Minibinder design against bacterial ribosome-binding factor A

The target is bacterial ribosome-binding factor A, with the sequence: MARIRIGRLESELTKIITRTISAKLRDKNLAFITIRNLELSNDMSYAKIFYTFIGKMNKKNVQTALEKSSGVFKSEIAKAKFMRKIPNLIFQFDDISEKTRSLDDIFEKIHAEQDKNENT

The starting minibinder has the sequence: MSPRELERELRRAARFFEEHPEHKLDPLATTFLRFARISFEEGEDYDDAAEEFADAVDLSRRRVEELFRYVLREFRRLLQ

Here is the predicted structure of the unmutated complex.
């Protein structure tokens, strides 16, 4: 029961954080962020948000911009009215090679589809 | 397609994928839509936004154009 509820809240929080970056924030530096995972503490006092970014961004500047935007994130979470207490948001950069592999994958997919369409 | 039509289609695609998180795009495509949307709201046209994006992620302009076509094709496919 408690684990199912936490997982549902994590999913909802992830949606709101992602939408806020896409729809509410007007900082081009934040456009490059991908939310990898979100872990809500059992007492719901904090949410750890793991992110990566694409491009030649300065990690410290991205981290600072996320922290400065915390009020906007919390305001959007409050508007959704699915939590009584709004957790503290802890943004943590997650440096993994998946973003590099993902770039290779998408262009390979695009080129394979282009070759098929040209032959048809 | 004219530059204005390109901008309109990209704005529609950005809103669609924002509202439909179940249809995940590749991270690069998502980043492109976010960046383009902000650029258009700041008054940049498609060509300026695409050039700036290409520089930011170290891609050729040709690859950005390929990405754009891919995004629009995915958007149209999912509208059906």
């Amino acid at each position: 029961m408690a684990r199912i509820r936490i997982g549902r809240l994590e999913s909802e929080l992830t949606k709101i954080i992602t939408r806020t970056i896409s729809a509410k924030l007007r900082d081009k530096n934040l456009a490059f962020i991908t939310i990898r995972n979100l872990e809500l503490s059992n007492d719901m006092s904090y949410a750890k948000i793991f992110y990566t970014f694409i491009g030649k961004m300065n990690k410290k500047n991205v981290q600072t911009a996320l922290e400065k935007s915390s009020g906007v994130f919390k305001s959007e979470i409050a508007k959704a009215k699915f939590m009584r207490k709004i957790p503290n948001l802890i943004f943590q950069f997650d440096d993994i090679s998946e973003k590099t592999r993902s770039l290779d994958d998408i262009f390979e997919k695009i080129h394979a589809e282009q070759d098929k369409n040209e032959n048809t | 397609m004219s530059p204005r039509e390109l901008e309109r289609e990209l704005r529609r695609a950005a809103r669609f994928f924002e509202e439909h998180p179940e249809h995940k795009l590749d991270p690069l495509a998502t980043t492109f839509l976010r960046f383009a949307r902000i650029s258009f709201e700041e008054g940049e046209d498609y060509d300026d936004a695409a050039e700036e994006f290409a520089d930011a992620v170290d891609l050729s302009r040709r690859r950005v154009e390929e990405l754009f076509r891919y995004v629009l094709r995915e958007f149209r496919r999912l509208l059906q």

All structures and binding effects described here come from computation, not from measurement.

The first candidate is Glu18→Lys, in helix 1 of the binder, where the glutamate rests against the target's Ala23. Binding under this replacement is predicted to be impaired, and the starting design remains the parent, the best design so far. No reliable pose emerges, so the lysine's contacts are unknown. One possible cause is that it puts a positive charge near the target's Arg19.

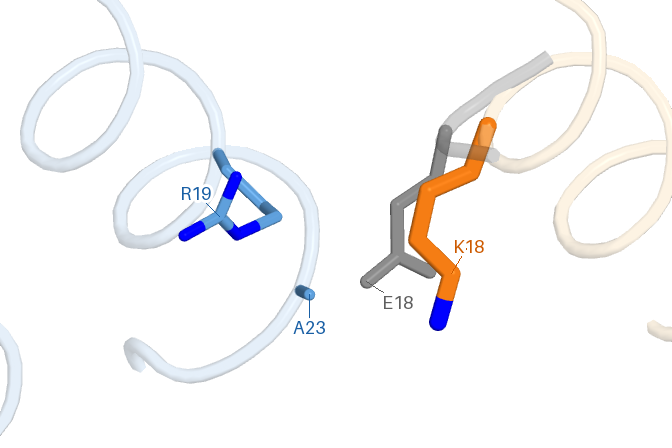
Glu18→Lys near the target's Arg19 and Ala23, with the old side chain in gray, the new one in orange and target residues in blue. Here and below, any dashes link polar atoms that lie close in one sampled model; the text goes by what most predictions agree on, which may be fewer bonds.

Arg34→Lys/Leu59→Met changes helix 2 and the loop before helix 4. Arg34 lies against the target's Ile21, Ser22 and Ala31, hydrogen bonding to Ser22 and to the backbone of Ala31 and Ile33; Leu59 touches the target's Phe107. The computed outcome is a loss, again without a dependable pose, and the pair is dropped. Lysine keeps the charge but lacks arginine's branched array of hydrogen bond donors, which may matter here, although the methionine could also be responsible.

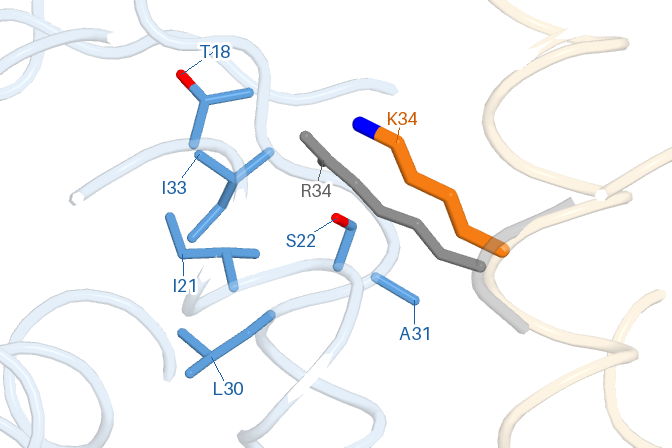
Arg34→Lys with the target's Thr18, Ile21, Ser22, Leu30, Ala31 and Ile33.

Glu18→Ala/Pro27→Glu replaces the glutamate beside the target's Ala23 and a proline, early in helix 2, that only grazes the target's Thr34 and Ile54. This variant is expected to bind much more tightly and becomes the parent. Ala18 sits against the target's Ser22, while Glu27 hydrogen bonds to Thr34 and leans on Ile54. The binder's Arg37 also gains hydrogen bonds to the backbone of the target's Ile21 and Ser22. A small residue at 18 may let the helices settle closer, and glutamate supplies a polar reach that proline lacks, but their contributions cannot be separated.

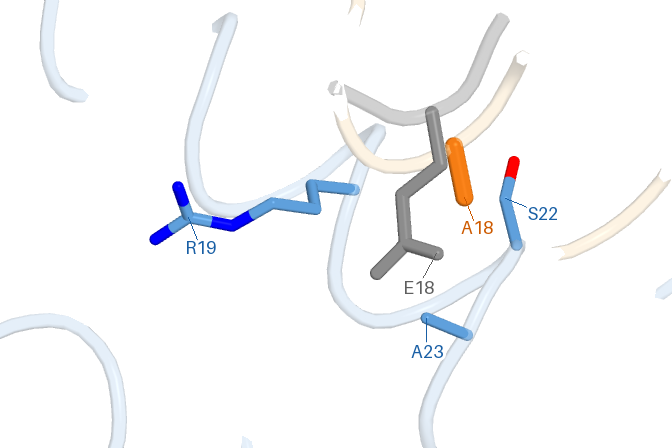
Glu18→Ala with the target's Arg19, Ser22 and Ala23.

In Asp26→His/Ser39→Gly, the outgoing loop aspartate touches the target's Ile106 and forms a salt bridge with Lys109, and the helix 2 serine hydrogen bonds to the target's Lys28. Against the parent, the pair is predicted to make a far poorer binder and is discarded. His26 holds no stable contact, Gly39 hardly reaches Lys28, and the binder's Glu42 loses its salt bridge to that lysine. Removing partners from both target lysines probably contributes, and glycine may also loosen the helix.

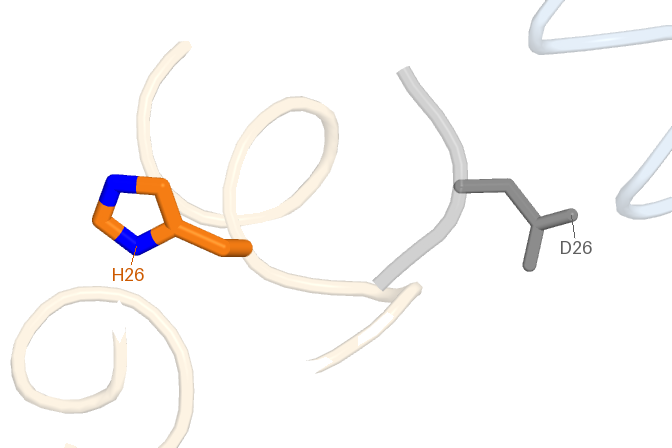
Asp26→His, with the old binder laid onto the new pose and no target residue near enough to be drawn.

Val57→Met lengthens a helix 3 side chain that contacts the target's Phe32. When it is introduced, the modelled complex is about as tight as before, and the parent keeps valine. Methionine retains Phe32 and extends to the target's Ile54, Gly55 and Leu103, while the binder's Tyr70 slips off the target's Ile106. There seems to be room for a longer hydrophobic residue, but the added contact brings no evident benefit.

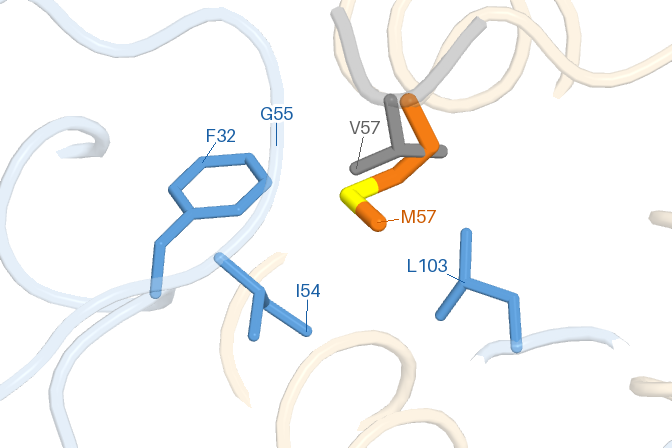
Val57→Met with the target's Phe32, Ile54, Gly55 and Leu103.

Leu67→Tyr/Tyr70→Met alters helix 4, where Tyr70 lies on the target's Ile106 and Ile110 and Leu67 only brushes them. The pair appears, in the prediction, to impair binding severely and is not kept. Neither new residue maintains contact with the target. The binder's Asp26 also loses the target's Ile106 and Lys109, and its Arg63 loses Phe107. Moving the aromatic ring one helical turn may spoil the fit against this whole target helix.

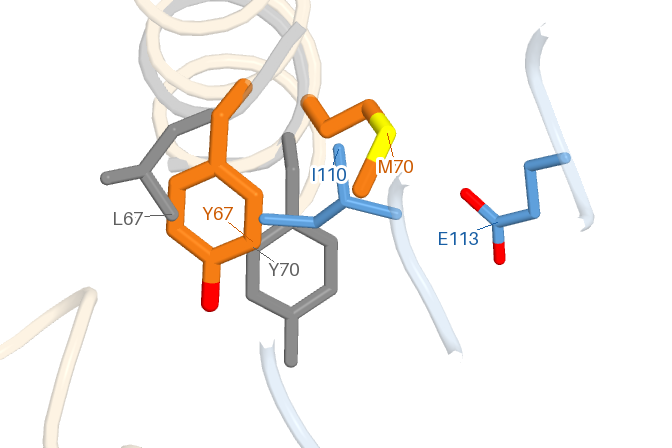
Leu67→Tyr/Tyr70→Met with the target's Ile110 and Glu113, the old binder laid onto the new pose.

Glu27→Ser/Ala29→Gln acts on the start of helix 2. Glu27 hydrogen bonds to the target's Thr34 and touches Ile54, whereas Ala29 scarcely meets Ile106. Predicted binding under these replacements is impaired, and the parent stands. Ser27 only skims Thr34 and Ile54, Gln29 makes a glancing contact with the target's Ile110, and the binder's Asp26 again loses its partners. Serine is probably too short to do the glutamate's job, though the larger residue at 29 may also disturb the neighboring loop.

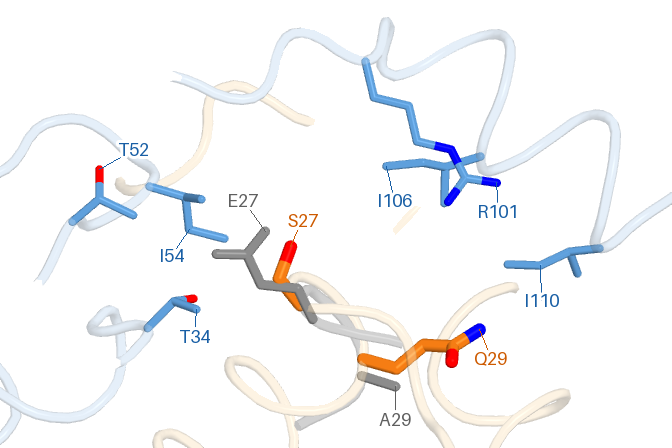
Glu27→Ser/Ala29→Gln with the target's Thr34, Thr52, Ile54, Arg101, Ile106 and Ile110.

Thr31→Ala trims a helix 2 residue that contacts the target's Phe32 and Ile54. The computed outcome for engagement of the target is an improvement, and this candidate becomes the parent. Alanine keeps Phe32 and gives up Ile54, while the binder's Glu27 now packs against the target's Thr34 and forms a salt bridge with Arg36. The gain belongs to this replacement alone. Alanine favors a helix more than threonine does, and its smaller size plausibly lets Glu27 sit better against the target's strand.

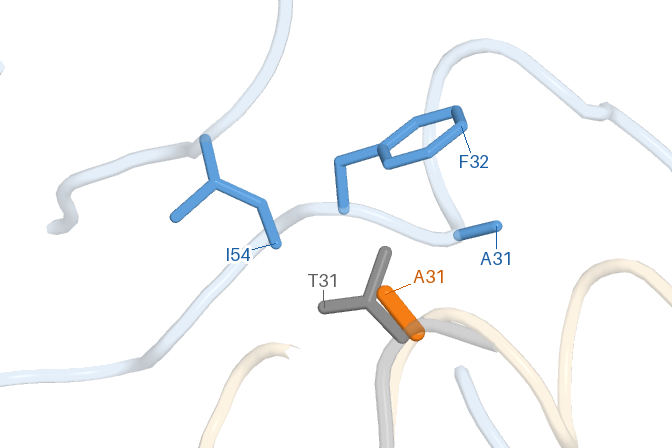
Thr31→Ala with the target's Ala31, Phe32 and Ile54.

Ala18→Lys/Arg63→Ile replaces the alanine against the target's Ser22 and a helix 4 arginine against the target's Phe107. The variant is expected to bind far less tightly than the parent and is set aside. Ile63 still touches Phe107, but Lys18 finds no lasting contact, and the binder's Glu19 loses a salt bridge with the target's Arg19. Together with the earlier lysine at 18, this suggests that a long, positive side chain is unwelcome there, without clearing the isoleucine.

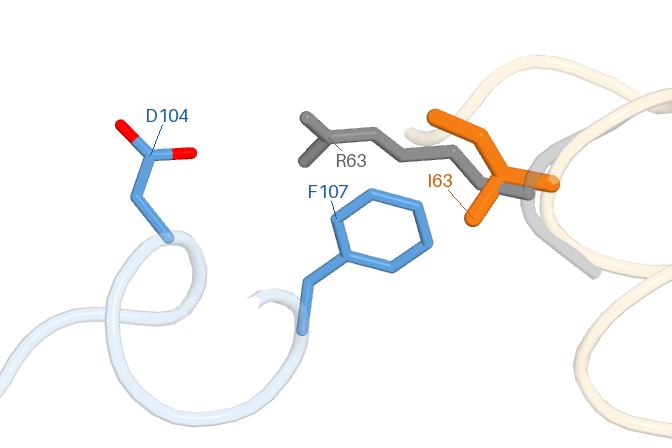
Arg63→Ile with the target's Asp104 and Phe107.

Ser39→Val/Glu74→Asp changes the serine that hydrogen bonds to the target's Lys28 and shortens a helix 4 glutamate lying near the like-charged Glu113 of the target. The pair is predicted to leave a much poorer binder than the parent and is dropped. Val39 touches Lys28 without a hydrogen bond, Asp74 has no regular contact, and the binder's Leu28 comes away from the target's Phe107. The missing hydroxyl is a likely factor, and both new residues are also less comfortable in a helix.

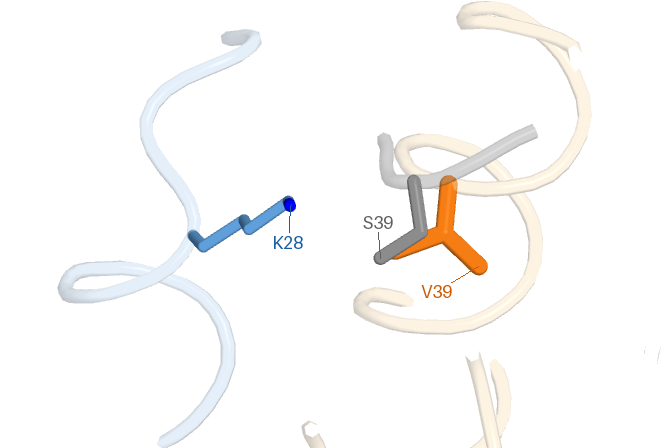
Ser39→Val with the target's Lys28.

Asp26→Lys/Phe53→Tyr reverses the charge that faces the target's Ile106 and Lys109, and adds a hydroxyl to a helix 3 ring resting on the target's Phe32. With both introduced, the modelled complex is much weaker, so neither is kept. Tyr53 stays on Phe32, while Lys26 makes no steady contact. Repulsion from Lys109 is a natural explanation, and histidine also lost contact at this position, but neither was tried alone.

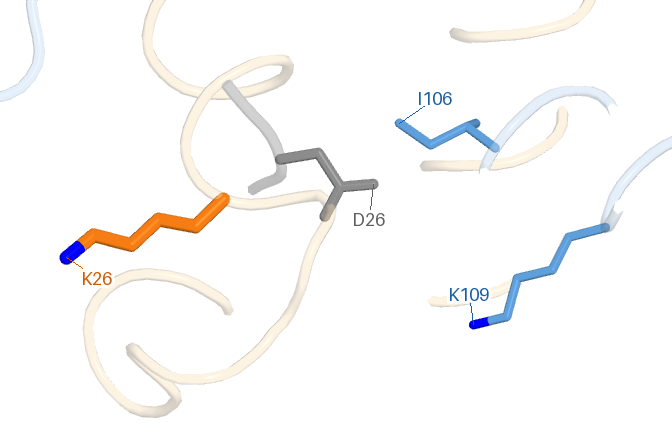
Asp26→Lys with the target's Ile106 and Lys109.

Ser39→Leu changes only the serine hydrogen bonded to the target's Lys28. It appears to impair the computed binding, and the parent keeps serine. Leucine lies against the lysine, but the hydrogen bond disappears, as do the salt bridges from the binder's Glu42 and Glu44. Lys28 seems to need polar surroundings, which a hydrophobic side chain disrupts. That reading also fits the candidates carrying glycine and valine here, both of which lack the hydroxyl.

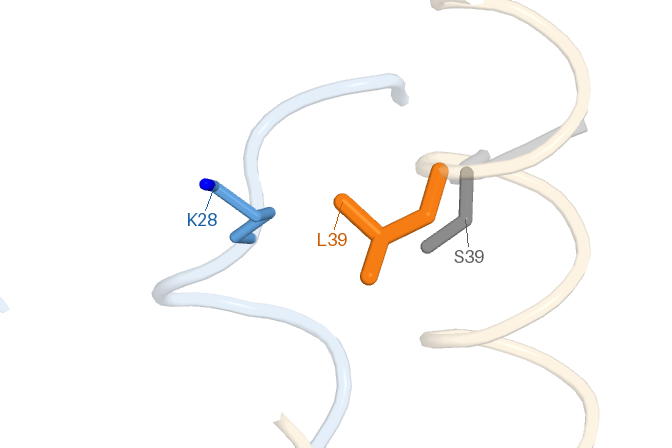
Ser39→Leu with the target's Lys28.

Ala31→Tyr/Ile38→Asn involves two helix 2 residues, the alanine on the target's Phe32 and an isoleucine against the target's Arg26 and Lys28. Binding under this pair is predicted to be heavily impaired, and it is discarded. Tyr31 touches Phe32 and Ile54 and hydrogen bonds to the target's Thr34, whereas Asn38 retains only Arg26. The binder's Arg37 loses hydrogen bonds to the target's backbone, and its Ser39 loses Lys28. Despite its new contacts, the ring may prop helix 2 away from the target, consistent with alanine outdoing threonine, though Asn38 may share the cost.

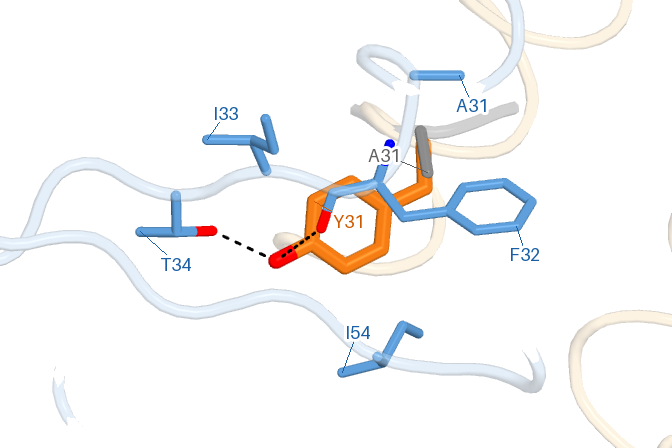
Ala31→Tyr with the target's Ala31, Phe32, Ile33, Thr34 and Ile54.

Arg34→Tyr/Tyr70→His replaces the arginine bonded to the target's Ser22 and the backbone of Ala31 and Ile33, along with a tyrosine that in this parent touches the target's Ile110 and hydrogen bonds to Lys109. The predicted outcome is a large loss, and the parent is unchanged. Tyr34 covers the same patch but bonds instead to the backbone of the target's Ile21 and Leu25. His70 keeps Ile110 without the bond to Lys109. As with lysine at 34, the arginine's hydrogen bonding pattern may be hard to reproduce, though the histidine could matter too.

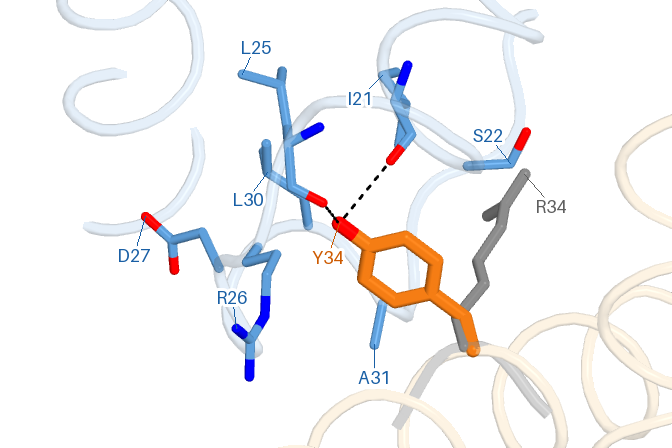
Arg34→Tyr with the target's Ile21, Ser22, Leu25, Arg26, Asp27, Leu30 and Ala31.

Ala56→Asn/Arg63→Gln changes a helix 3 alanine, which touches the target's Phe32 and shares a backbone hydrogen bond with Lys56, and the arginine on the target's Phe107. The variant is expected to bind more tightly and is carried forward as the parent. Asn56 preserves the alanine's contacts and adds the target's Met57, Gln63 remains on Phe107, and the binder's Asp58 gains a salt bridge with the target's Lys56. A closer fit along this target loop may explain the gain, but either replacement could be its source.

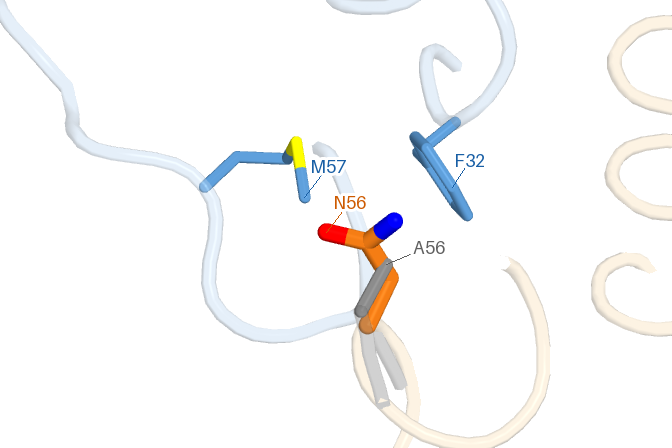
Ala56→Asn with the target's Phe32 and Met57.

Leu28→Arg/Glu41→Asp replaces a helix 2 leucine on the target's Ile54 and Phe107 and shortens the glutamate paired with the target's Arg26. Against the parent, the binder is predicted to be essentially unchanged, and the pair is not adopted. Arg28 contacts the same residues, probably through its aliphatic stem, and Asp41 keeps the salt bridge. The binder's Asp26 loses its bridge to the target's Lys109, which suggests that this bond is not indispensable by itself.

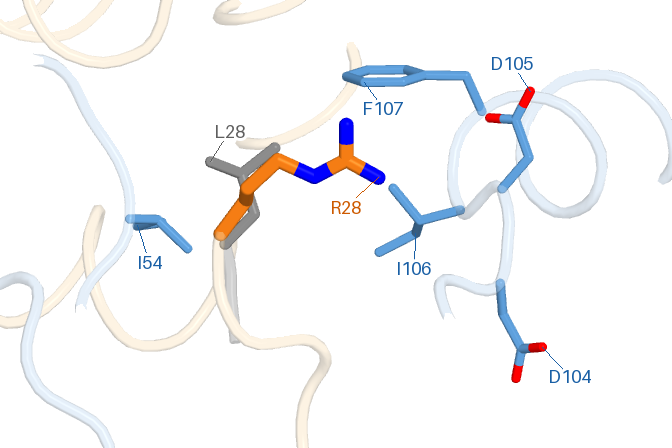
Leu28→Arg with the target's Ile54, Asp104, Asp105, Ile106 and Phe107.

Thr30→Val exchanges a hydroxyl for a methyl group at a helix 2 position with no consistent target contact. When it is introduced, the modelled complex is about the same, and threonine stays. Valine only just reaches the target's Ser22, so the position is probably too peripheral for so small a change to matter.

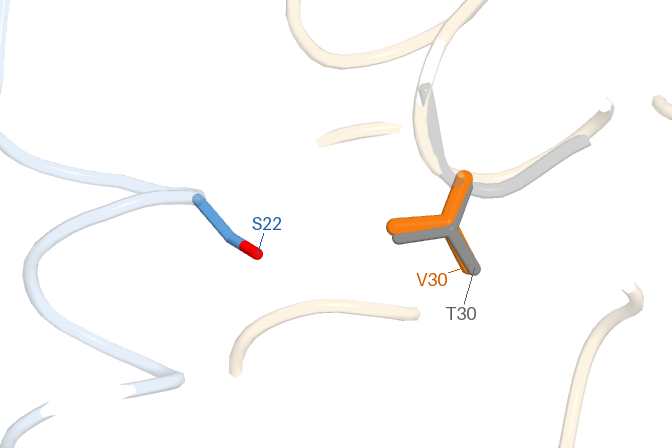
Thr30→Val with the target's Ser22.

The best design overall carries Glu18→Ala/Pro27→Glu/Thr31→Ala/Ala56→Asn/Arg63→Gln. It is predicted to bind far better than the starting design, with a confidently modelled interface, and its sequence is: MSPRELERELRRAARFFAEHPEHKLDELATAFLRFARISFEEGEDYDDAAEEFADNVDLSRRQVEELFRYVLREFRRLLQ

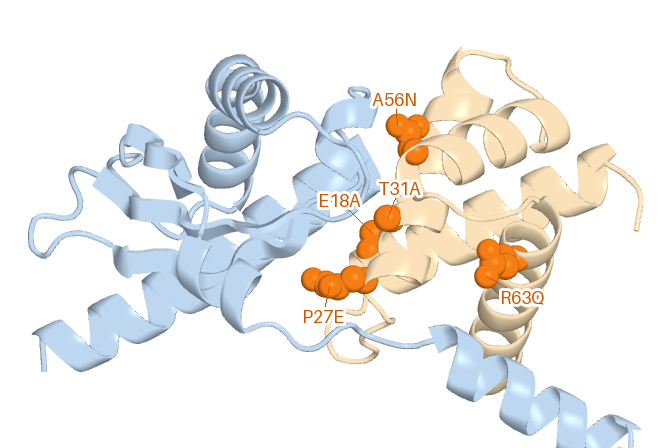
The whole final complex, with the target in pale blue, the binder in pale orange and the side chains that differ from the start as orange spheres.

The predictions favor a binder whose helix 2 lies close against the target, with small residues at binder positions 18 and 31. Glutamate at 27 has the length and charge to reach the target's Thr34, Arg36 and Arg101, and the binder's Arg34 and Arg37 donate hydrogen bonds to exposed target backbone. The target's Lys28 is best served by serine at 39 amid the binder's Glu42, Glu44 and Glu52. Acidic residues at binder positions 19, 26, 41 and 58 meet the target's Arg19, Lys109, Arg26 and Lys56, respectively.

The favored nonpolar contacts surround the target's Phe32 with the binder's Ala31, Phe35, Phe53 and Val57, with Asn56 alongside reaching the target's Met57. The binder's Leu28, Leu59 and Gln63 cover the target's Phe107, and its Tyr70 covers Ile106 and Ile110. Binder positions 28, 30, 41 and 57 tolerate the replacements tried, without gain.

Lysine at 18 and leucine at 39 each lower predicted binding on their own. The predictions also argue against removing the hydroxyl at 39 in other ways, adding bulk at 31, shortening Glu27, or replacing Asp26, Arg34 or Tyr70, although that evidence comes from paired replacements. Additional contact does not by itself improve a design here, and the predictions favor side chains that leave the neighboring hydrogen bonds and salt bridges in place.